Fitting a minibinder to the chi subunit of DNA polymerase III

This site on the chi subunit of DNA polymerase III posed a problem of mixed chemistry. Aromatic and aliphatic side chains lay beside an acidic loop, so a binder had to cover greasy surface while accommodating charges and backbone polar groups. The reported structures and binding effects, however plausible, were computed predictions and not measurements.

Target sequence: MPALFYHVTQSPVEGVVETLLTRALAQGWRVELRGVSPERMDWLDQKLWLGPEEDFLPHGLAGGPHDALQPVLLTTSPRPEGRQAVMTLDGAEVTPAEVAAAERVWILFDGRDETAVARARDQWKALTGAGTAAQYWREESGRWQKKAEK

Starting binder, 84 residues: MKLIDVKEYLTKSSDSFVSEKVGDITIEVDKKKKTALFSSKDGSIDVEVRLDGNNNIVLEAKIKDKSLKKKIFEIILDIFSLIQ

Backbone model:
Amino acid sequence: MPALFYHVTQSPVEGVVETLLTRALAQGWRVELRGVSPERMDWLDQKLWLGPEEDFLPHGLAGGPHDALQPVLLTTSPRPEGRQAVMTLDGAEVTPAEVAAAERVWILFDGRDETAVARARDQWKALTGAGTAAQYWREESGRWQKKAEK
Amino acid sequence: MKLIDVKEYLTKSSDSFVSEKVGDITIEVDKKKKTALFSSKDGSIDVEVRLDGNNNIVLEAKIKDKSLKKKIFEIILDIFSLIQ
């Protein structure tokens, strides 16, 4: 199954995260949400509790006593716990083996940040060069459109 | 919300079913079925949670007070870490 590169251009990245997590949990999937900066993941942990009152996104930062039970586990290094989905932020890496094993891999990057775009391009080249299928999706006019695949 | 020590709550009775009211919230745990229900009379809290066949948490929750979401979820995690 291909890695999905999500070029975020209009929405806040955390809004895209919330939307995709809601869909993943509705399918019964358990998700690793993988970032780079502990401070950003701590912020995101708090932010995800502030969604609409009728929504509930069960999640927690890795390193607590209940990591194995978390439907969404927020990490800064890979956690090989057999989750159906991996969602990466801020250039966090994912390997070809992880893409092959998962039901879904989302690679989100902030299109308003030239460094993030360059990193995503490098990730694309590395994954596709290793034989991993990938799709590139871009946020346009409030919708996601597939722009490329390899 | 004034939730208490989960271990003390679950062990206060040898029965497989434990029910307690904490403030305006009723918490019901069935240790045999591995289910929990959090409810309030005014409907502001309605949480149903269970373990599935793979010991994964399955829940449906409506919690009007956003400040309670994380607190209730932490209690759910404590409960299911002790009764699985």

The binder presented its fifth strand and second helix. From the strand, Leu59, Ala61 and Ile63 met target Phe56. From the helix, Lys69, Lys70 and Phe73 lay against target Trp49, while Leu77 reached target His66 and Leu69. Each mutant was made from the best design so far, called the working design.

The first mutant, carrying N55F, N56S and D78E, was predicted to come out behind the starting binder. On the strand, Phe55 only grazed target Leu69 and Ser56 still met target Arg30. The helix lost its hydrogen bond from Asp78 to target His66, perhaps because glutamate placed the carboxylate too far out.

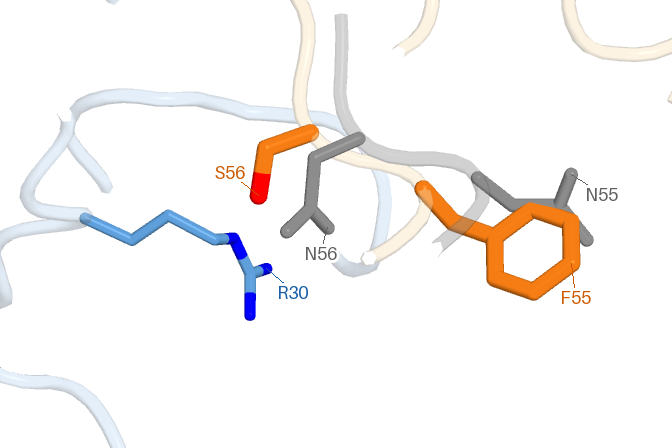
Binder substitutions N56S and N55F near target Arg30, with old side chains gray, new ones orange and target residues blue. Only one of the repeated predictions is pictured each time, with dashes for its possible hydrogen bonds; the text goes by what most predictions agree on, which may be fewer bonds.

Introducing N54D and L59A increased the predicted affinity, and this mutant became the working design. Loop position 54 had no steady target contact before or after. Ala59 kept target Phe56 but gave up Pro58, while binder Lys62 gained target Glu53. A smaller side chain may have let the strand settle, though neither substitution was tested alone.

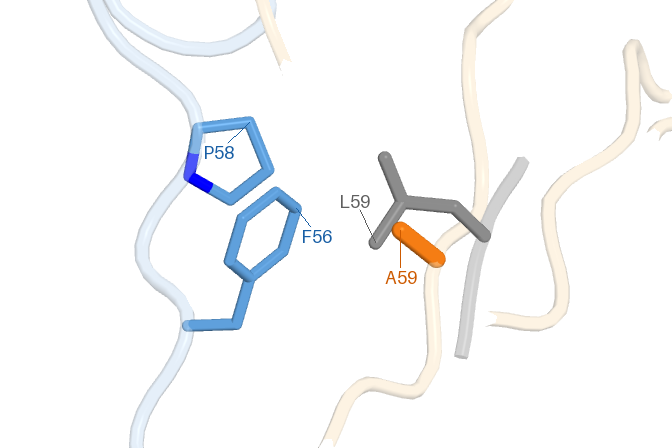
L59A beside target Phe56 and Pro58.

With A61R and F73Q in place, modelled binding was far worse. Arg61 scarcely reached target Phe56, which Ala61 had packed against. Helix residue Gln73 hydrogen-bonded to target Gln70 but lost Phe56 and His59. A polar bond was apparently poor payment for lost aromatic packing.

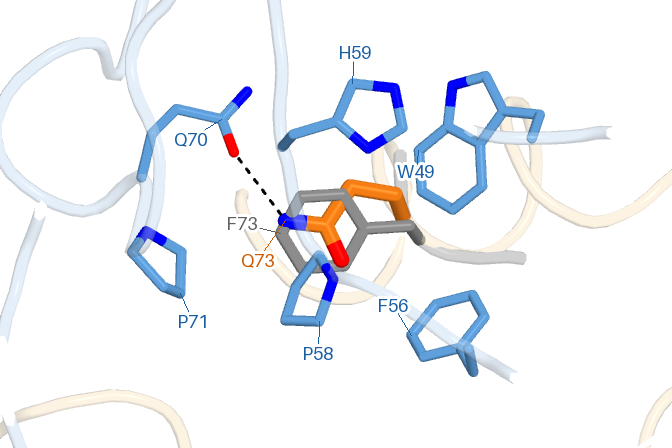
F73Q among target Trp49, Phe56, Pro58, His59, Gln70 and Pro71.

The combination N56D, I57P and L77E seemed highly unfavorable to predicted binding. No reliable pose emerged, so the new contacts were unknown. Proline removes a backbone hydrogen-bond donor and could have disturbed the strand, while glutamate put a charge where leucine had covered target His66 and Leu69.

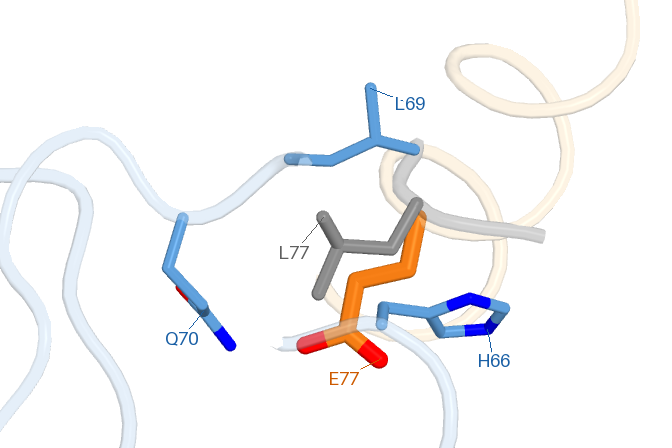
L77E laid onto the earlier design's pose, near target His66, Leu69 and Gln70.

Introducing I63V, I75A and S81A raised predicted binding, and all three were carried into the working design. Val63 kept the strand's backbone hydrogen bond to target Glu53 but left Phe56, which binder Lys69 and Ile76 now contacted. Ala81 packed against target His66, which serine had only brushed, and position 75 remained without steady contact. Alanine's preference for helices may also have helped, but the credit could not be divided.

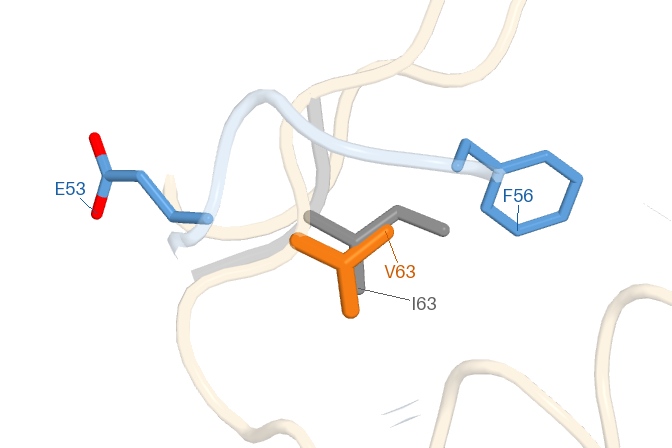
I63V beside target Glu53 and Phe56.

After K69L and Q84M, the binder was expected to bind more loosely. Met84, at the chain's end, touched target Leu69 as glutamine had. Binder Leu69 retained packing on target Trp49 and Phe56 but lost lysine's hydrogen bonds to the backbone of target Gly51, Pro52 and Asp55. This suggested that lysine's amino group mattered as well as its hydrocarbon stem.

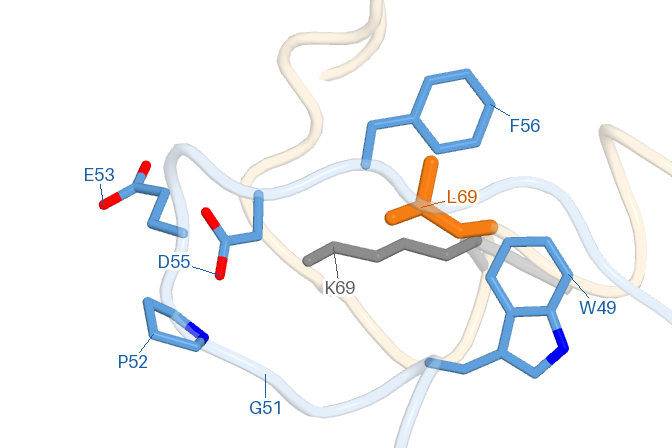
K69L among target Trp49, Gly51, Pro52, Glu53, Asp55 and Phe56.

A mutant with V63F, K64R and F73K was predicted to fall far behind the working design. Phe63 gained target Phe56, but loop residue Arg64 drew away from target Glu53, and binder Lys70 lost its salt bridge to target Asp45. Lys73 still reached target Trp49, Phe56 and Pro58, although a flexible, charged chain probably covered them less well than a ring.

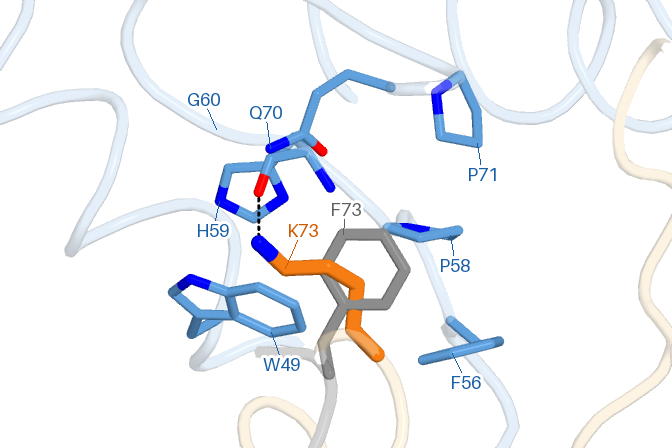
F73K among target Trp49, Phe56, Pro58, His59, Gly60, Gln70 and Pro71.

Introducing A59Q and K69L sharply decreased the computed affinity. Gln59 added a hydrogen bond to the backbone of target Phe56 and packed on Pro58, yet binder Leu69 again lacked lysine's bonds to the acidic loop. Binder Ile76 also left target Phe56, possibly because the larger strand residue shifted the fit.

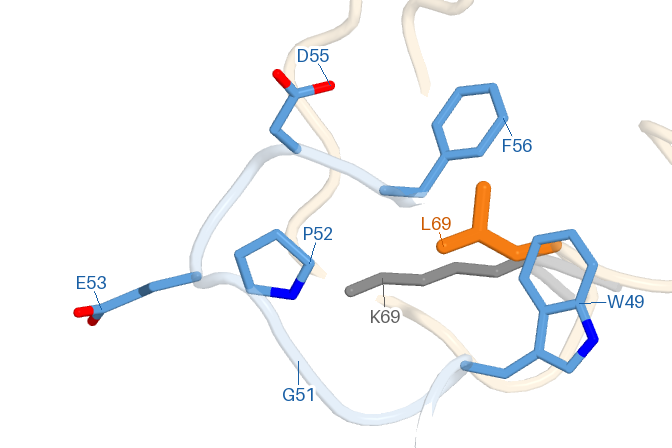
K69L with target Trp49, Gly51, Pro52, Glu53, Asp55 and Phe56.

With A61L, K70Q and A81G, the binder was modelled to bind much less well. Leu61 met target Phe56, as alanine had. Neutral Gln70 on the binder kept target Trp49 but lost the salt bridge to Asp45. Gly81 lacked the methyl group that had rested on target His66, and may have loosened the helix.

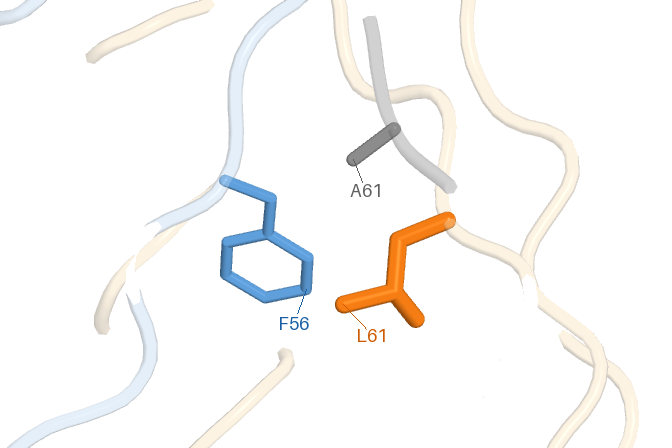
A61L beside target Phe56.

Together, A61G, K70Y and L77R appeared very unfavorable to predicted binding, and no dependable pose was found. They removed a methyl group from beside target Phe56, the charge paired with target Asp45, and the leucine against target His66 and Leu69. Any of these losses could have contributed.

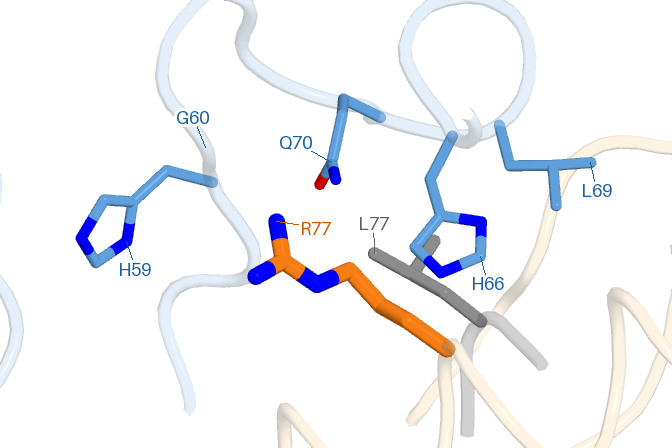
L77R near target His59, Gly60, His66, Leu69 and Gln70.

The strand substitutions A61K and K62R greatly lowered predicted binding. Arg62 formed a salt bridge with target Glu53, but Lys61 only skimmed target Glu54 and Phe56. A long, charged side chain presumably fitted poorly where alanine had sat against the ring, and the new ion pair did not rescue the mutant.

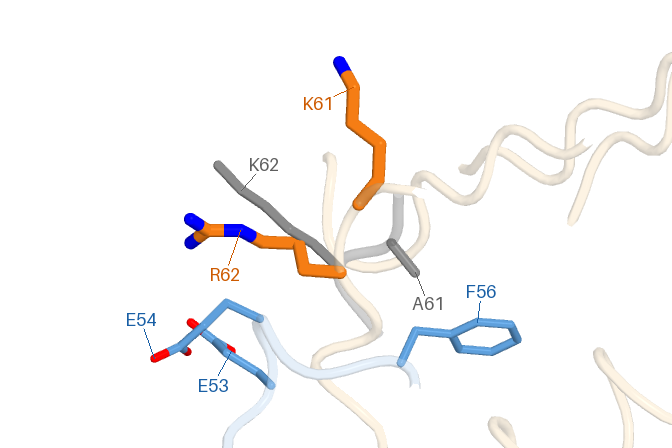
A61K and K62R beside target Glu53, Glu54 and Phe56.

After K69Y, F73L and L77Y, the expected binding was far weaker, with no trustworthy pose. These positions formed a stripe along the helix, running from target Trp49 and Phe56 to His66. Adding rings at its ends while removing the central one may have spoiled its shape.

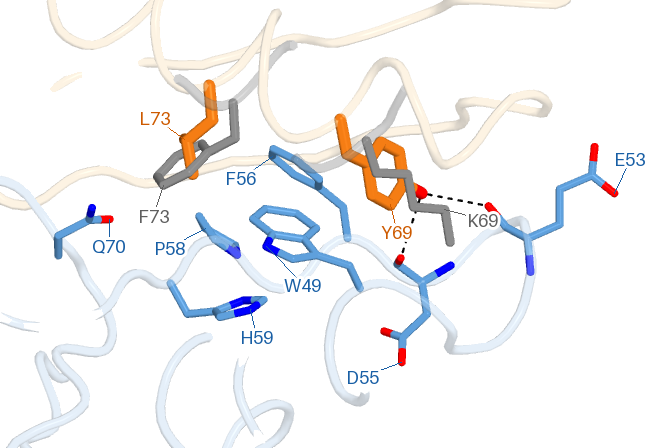
K69Y and F73L near target Trp49, Glu53, Asp55, Phe56, Pro58, His59 and Gln70.

The mutant bearing A59K, K69E and A81V was predicted to trail the working design badly. Lys59 lost target Phe56, and Val81 only grazed target His66. Glu69 retained packing but could not donate lysine's hydrogen bonds, and its charge probably clashed with the acidic loop. Binder Lys66 took over bonds to the backbone of target Pro52 and Asp55, while losing Leu50.

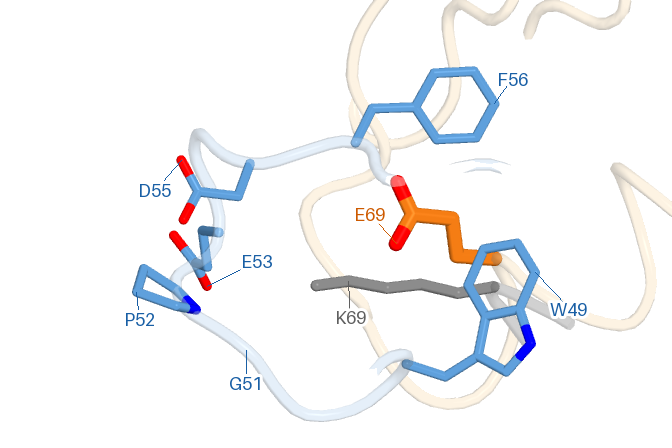
K69E among target Trp49, Gly51, Pro52, Glu53, Asp55 and Phe56.

Introducing N56L, L77K and A81S markedly reduced the modelled affinity. Binder Asn56 had hydrogen-bonded to the backbone of target Gly28 and packed on Arg30, whereas leucine met Pro71 instead. Lys77 traded target Leu69 for Gln70, and Ser81 hardly reached target His66. The helix thus seemed to lose useful nonpolar packing.

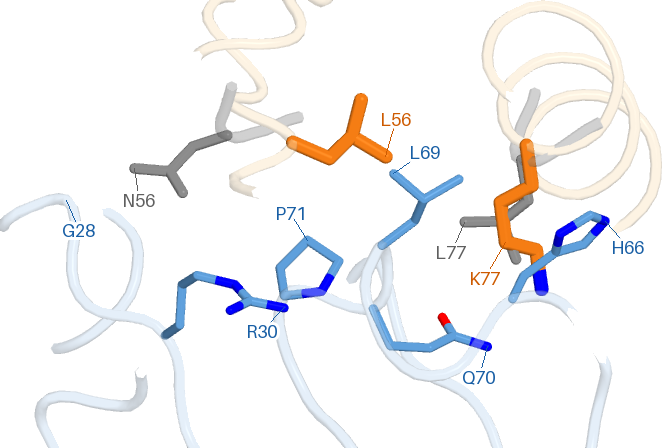
L77K and N56L with target Gly28, Arg30, His66, Leu69, Gln70 and Pro71.

With I76F, L77M and Q84D, predicted binding was much poorer. Met77 preserved leucine's partners, but Phe76 lost target Phe56 and Asp84 lost target Leu69. Binder Ala81 also left target His66. Keeping hydrophobic residues on the helix was apparently insufficient when their shapes changed.

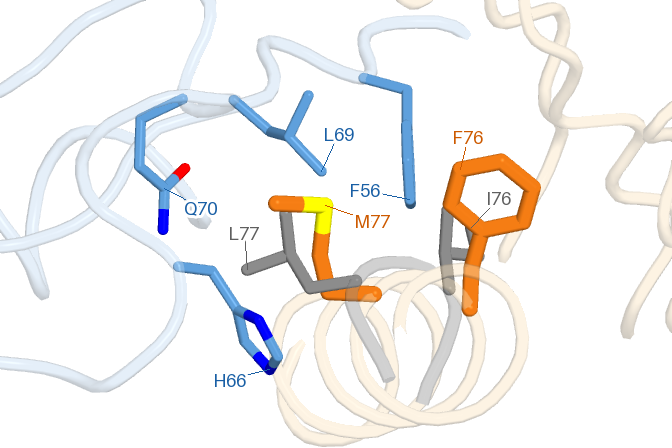
L77M and I76F near target Phe56, His66, Leu69 and Gln70.

The pair N56E and K64Y seemed unfavorable to computed binding. Tyr64 packed against target Glu53 as lysine had, though without a complementary charge. Glu56 lost target Arg30 and the bond to Gly28, plausibly because a carboxylate cannot replace asparagine's amide as a donor.

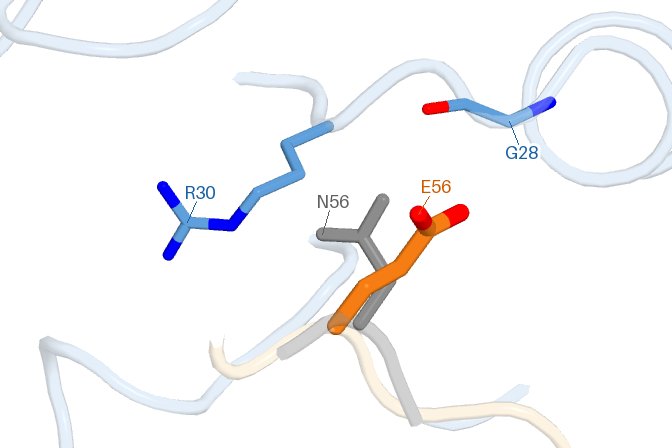
N56E near target Gly28 and Arg30.

Introducing A61K, L77S and A81G lowered predicted binding steeply. Lys61 again made little contact with target Phe56. Ser77 hydrogen-bonded to target Gln70 but lost Leu69, and Gly81 withdrew from target His66. Both helix substitutions removed hydrocarbon, which the new bond probably could not offset.

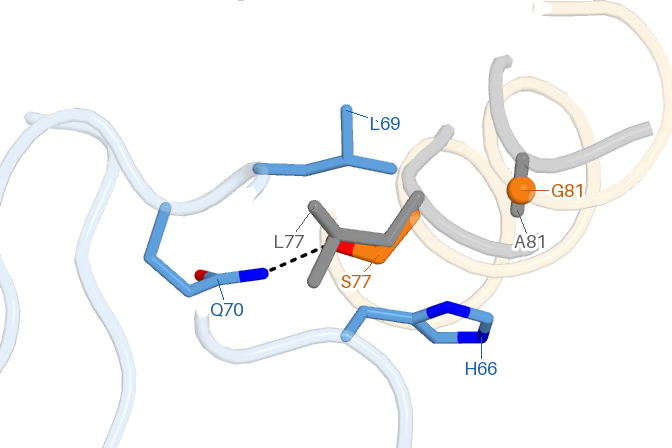
L77S and A81G near target His66, Leu69 and Gln70.

After N56D, K69I and F73L, the binder was expected to bind far more loosely, and its pose was unresolved. The mutant lacked the side-chain donors that had reached target Gly28 and the acidic loop, as well as the ring against target Trp49 and Phe56. Their separate effects could not be judged.

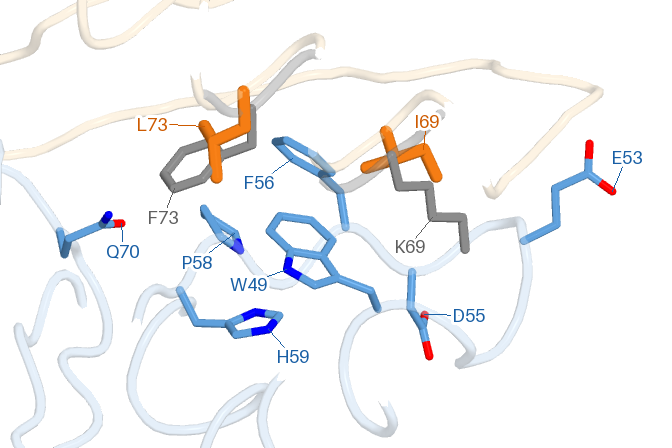
F73L and K69I near target Trp49, Glu53, Asp55, Phe56, Pro58, His59 and Gln70.

The best design overall carried N54D, L59A, I63V, I75A and S81A. It was predicted to bind better than the starting binder, through a confidently modelled interface.

Final sequence: MKLIDVKEYLTKSSDSFVSEKVGDITIEVDKKKKTALFSSKDGSIDVEVRLDGDNNIVAEAKVKDKSLKKKIFEAILDIFALIQ

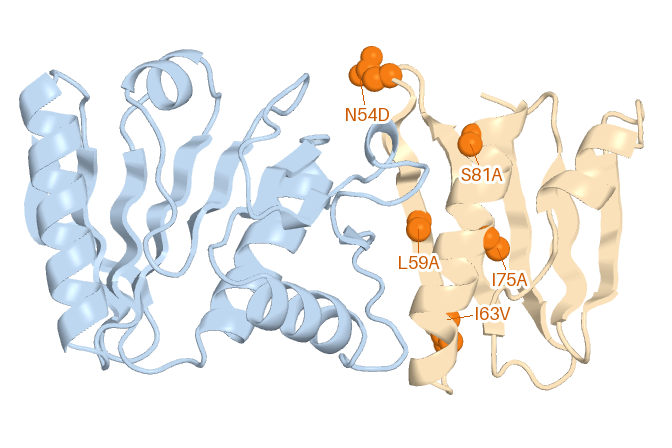
The final complex, with the target pale blue, the binder pale orange and side chains that differ from the start as orange spheres.

The predictions favored a helix with Phe73 against target Trp49, Phe56, Pro58 and His59, supported by Ile76 on target Phe56. Binder Lys69 combined packing with hydrogen bonds to the acidic loop's backbone, Lys70 paired with target Asp45, and Lys66 held target Leu50. Further along, the preferred arrangement was binder Leu77, Asp78 and Ala81 around target His66, with Leu77 and Gln84 covering target Leu69.

On the strand, the predictions favored small nonpolar residues, with Ala59 and Ala61 facing target Phe56 and Val63 bonded through its backbone to target Glu53, plus the amide of Asn56 beside target Gly28. They disfavored long or charged residues at binder positions 59 and 61, loss of the lysines at 69 and 70, and trading the packing at 73 or 77 for polar contacts. Because substitutions always came in groups, these preferences remained inferences about the individual positions.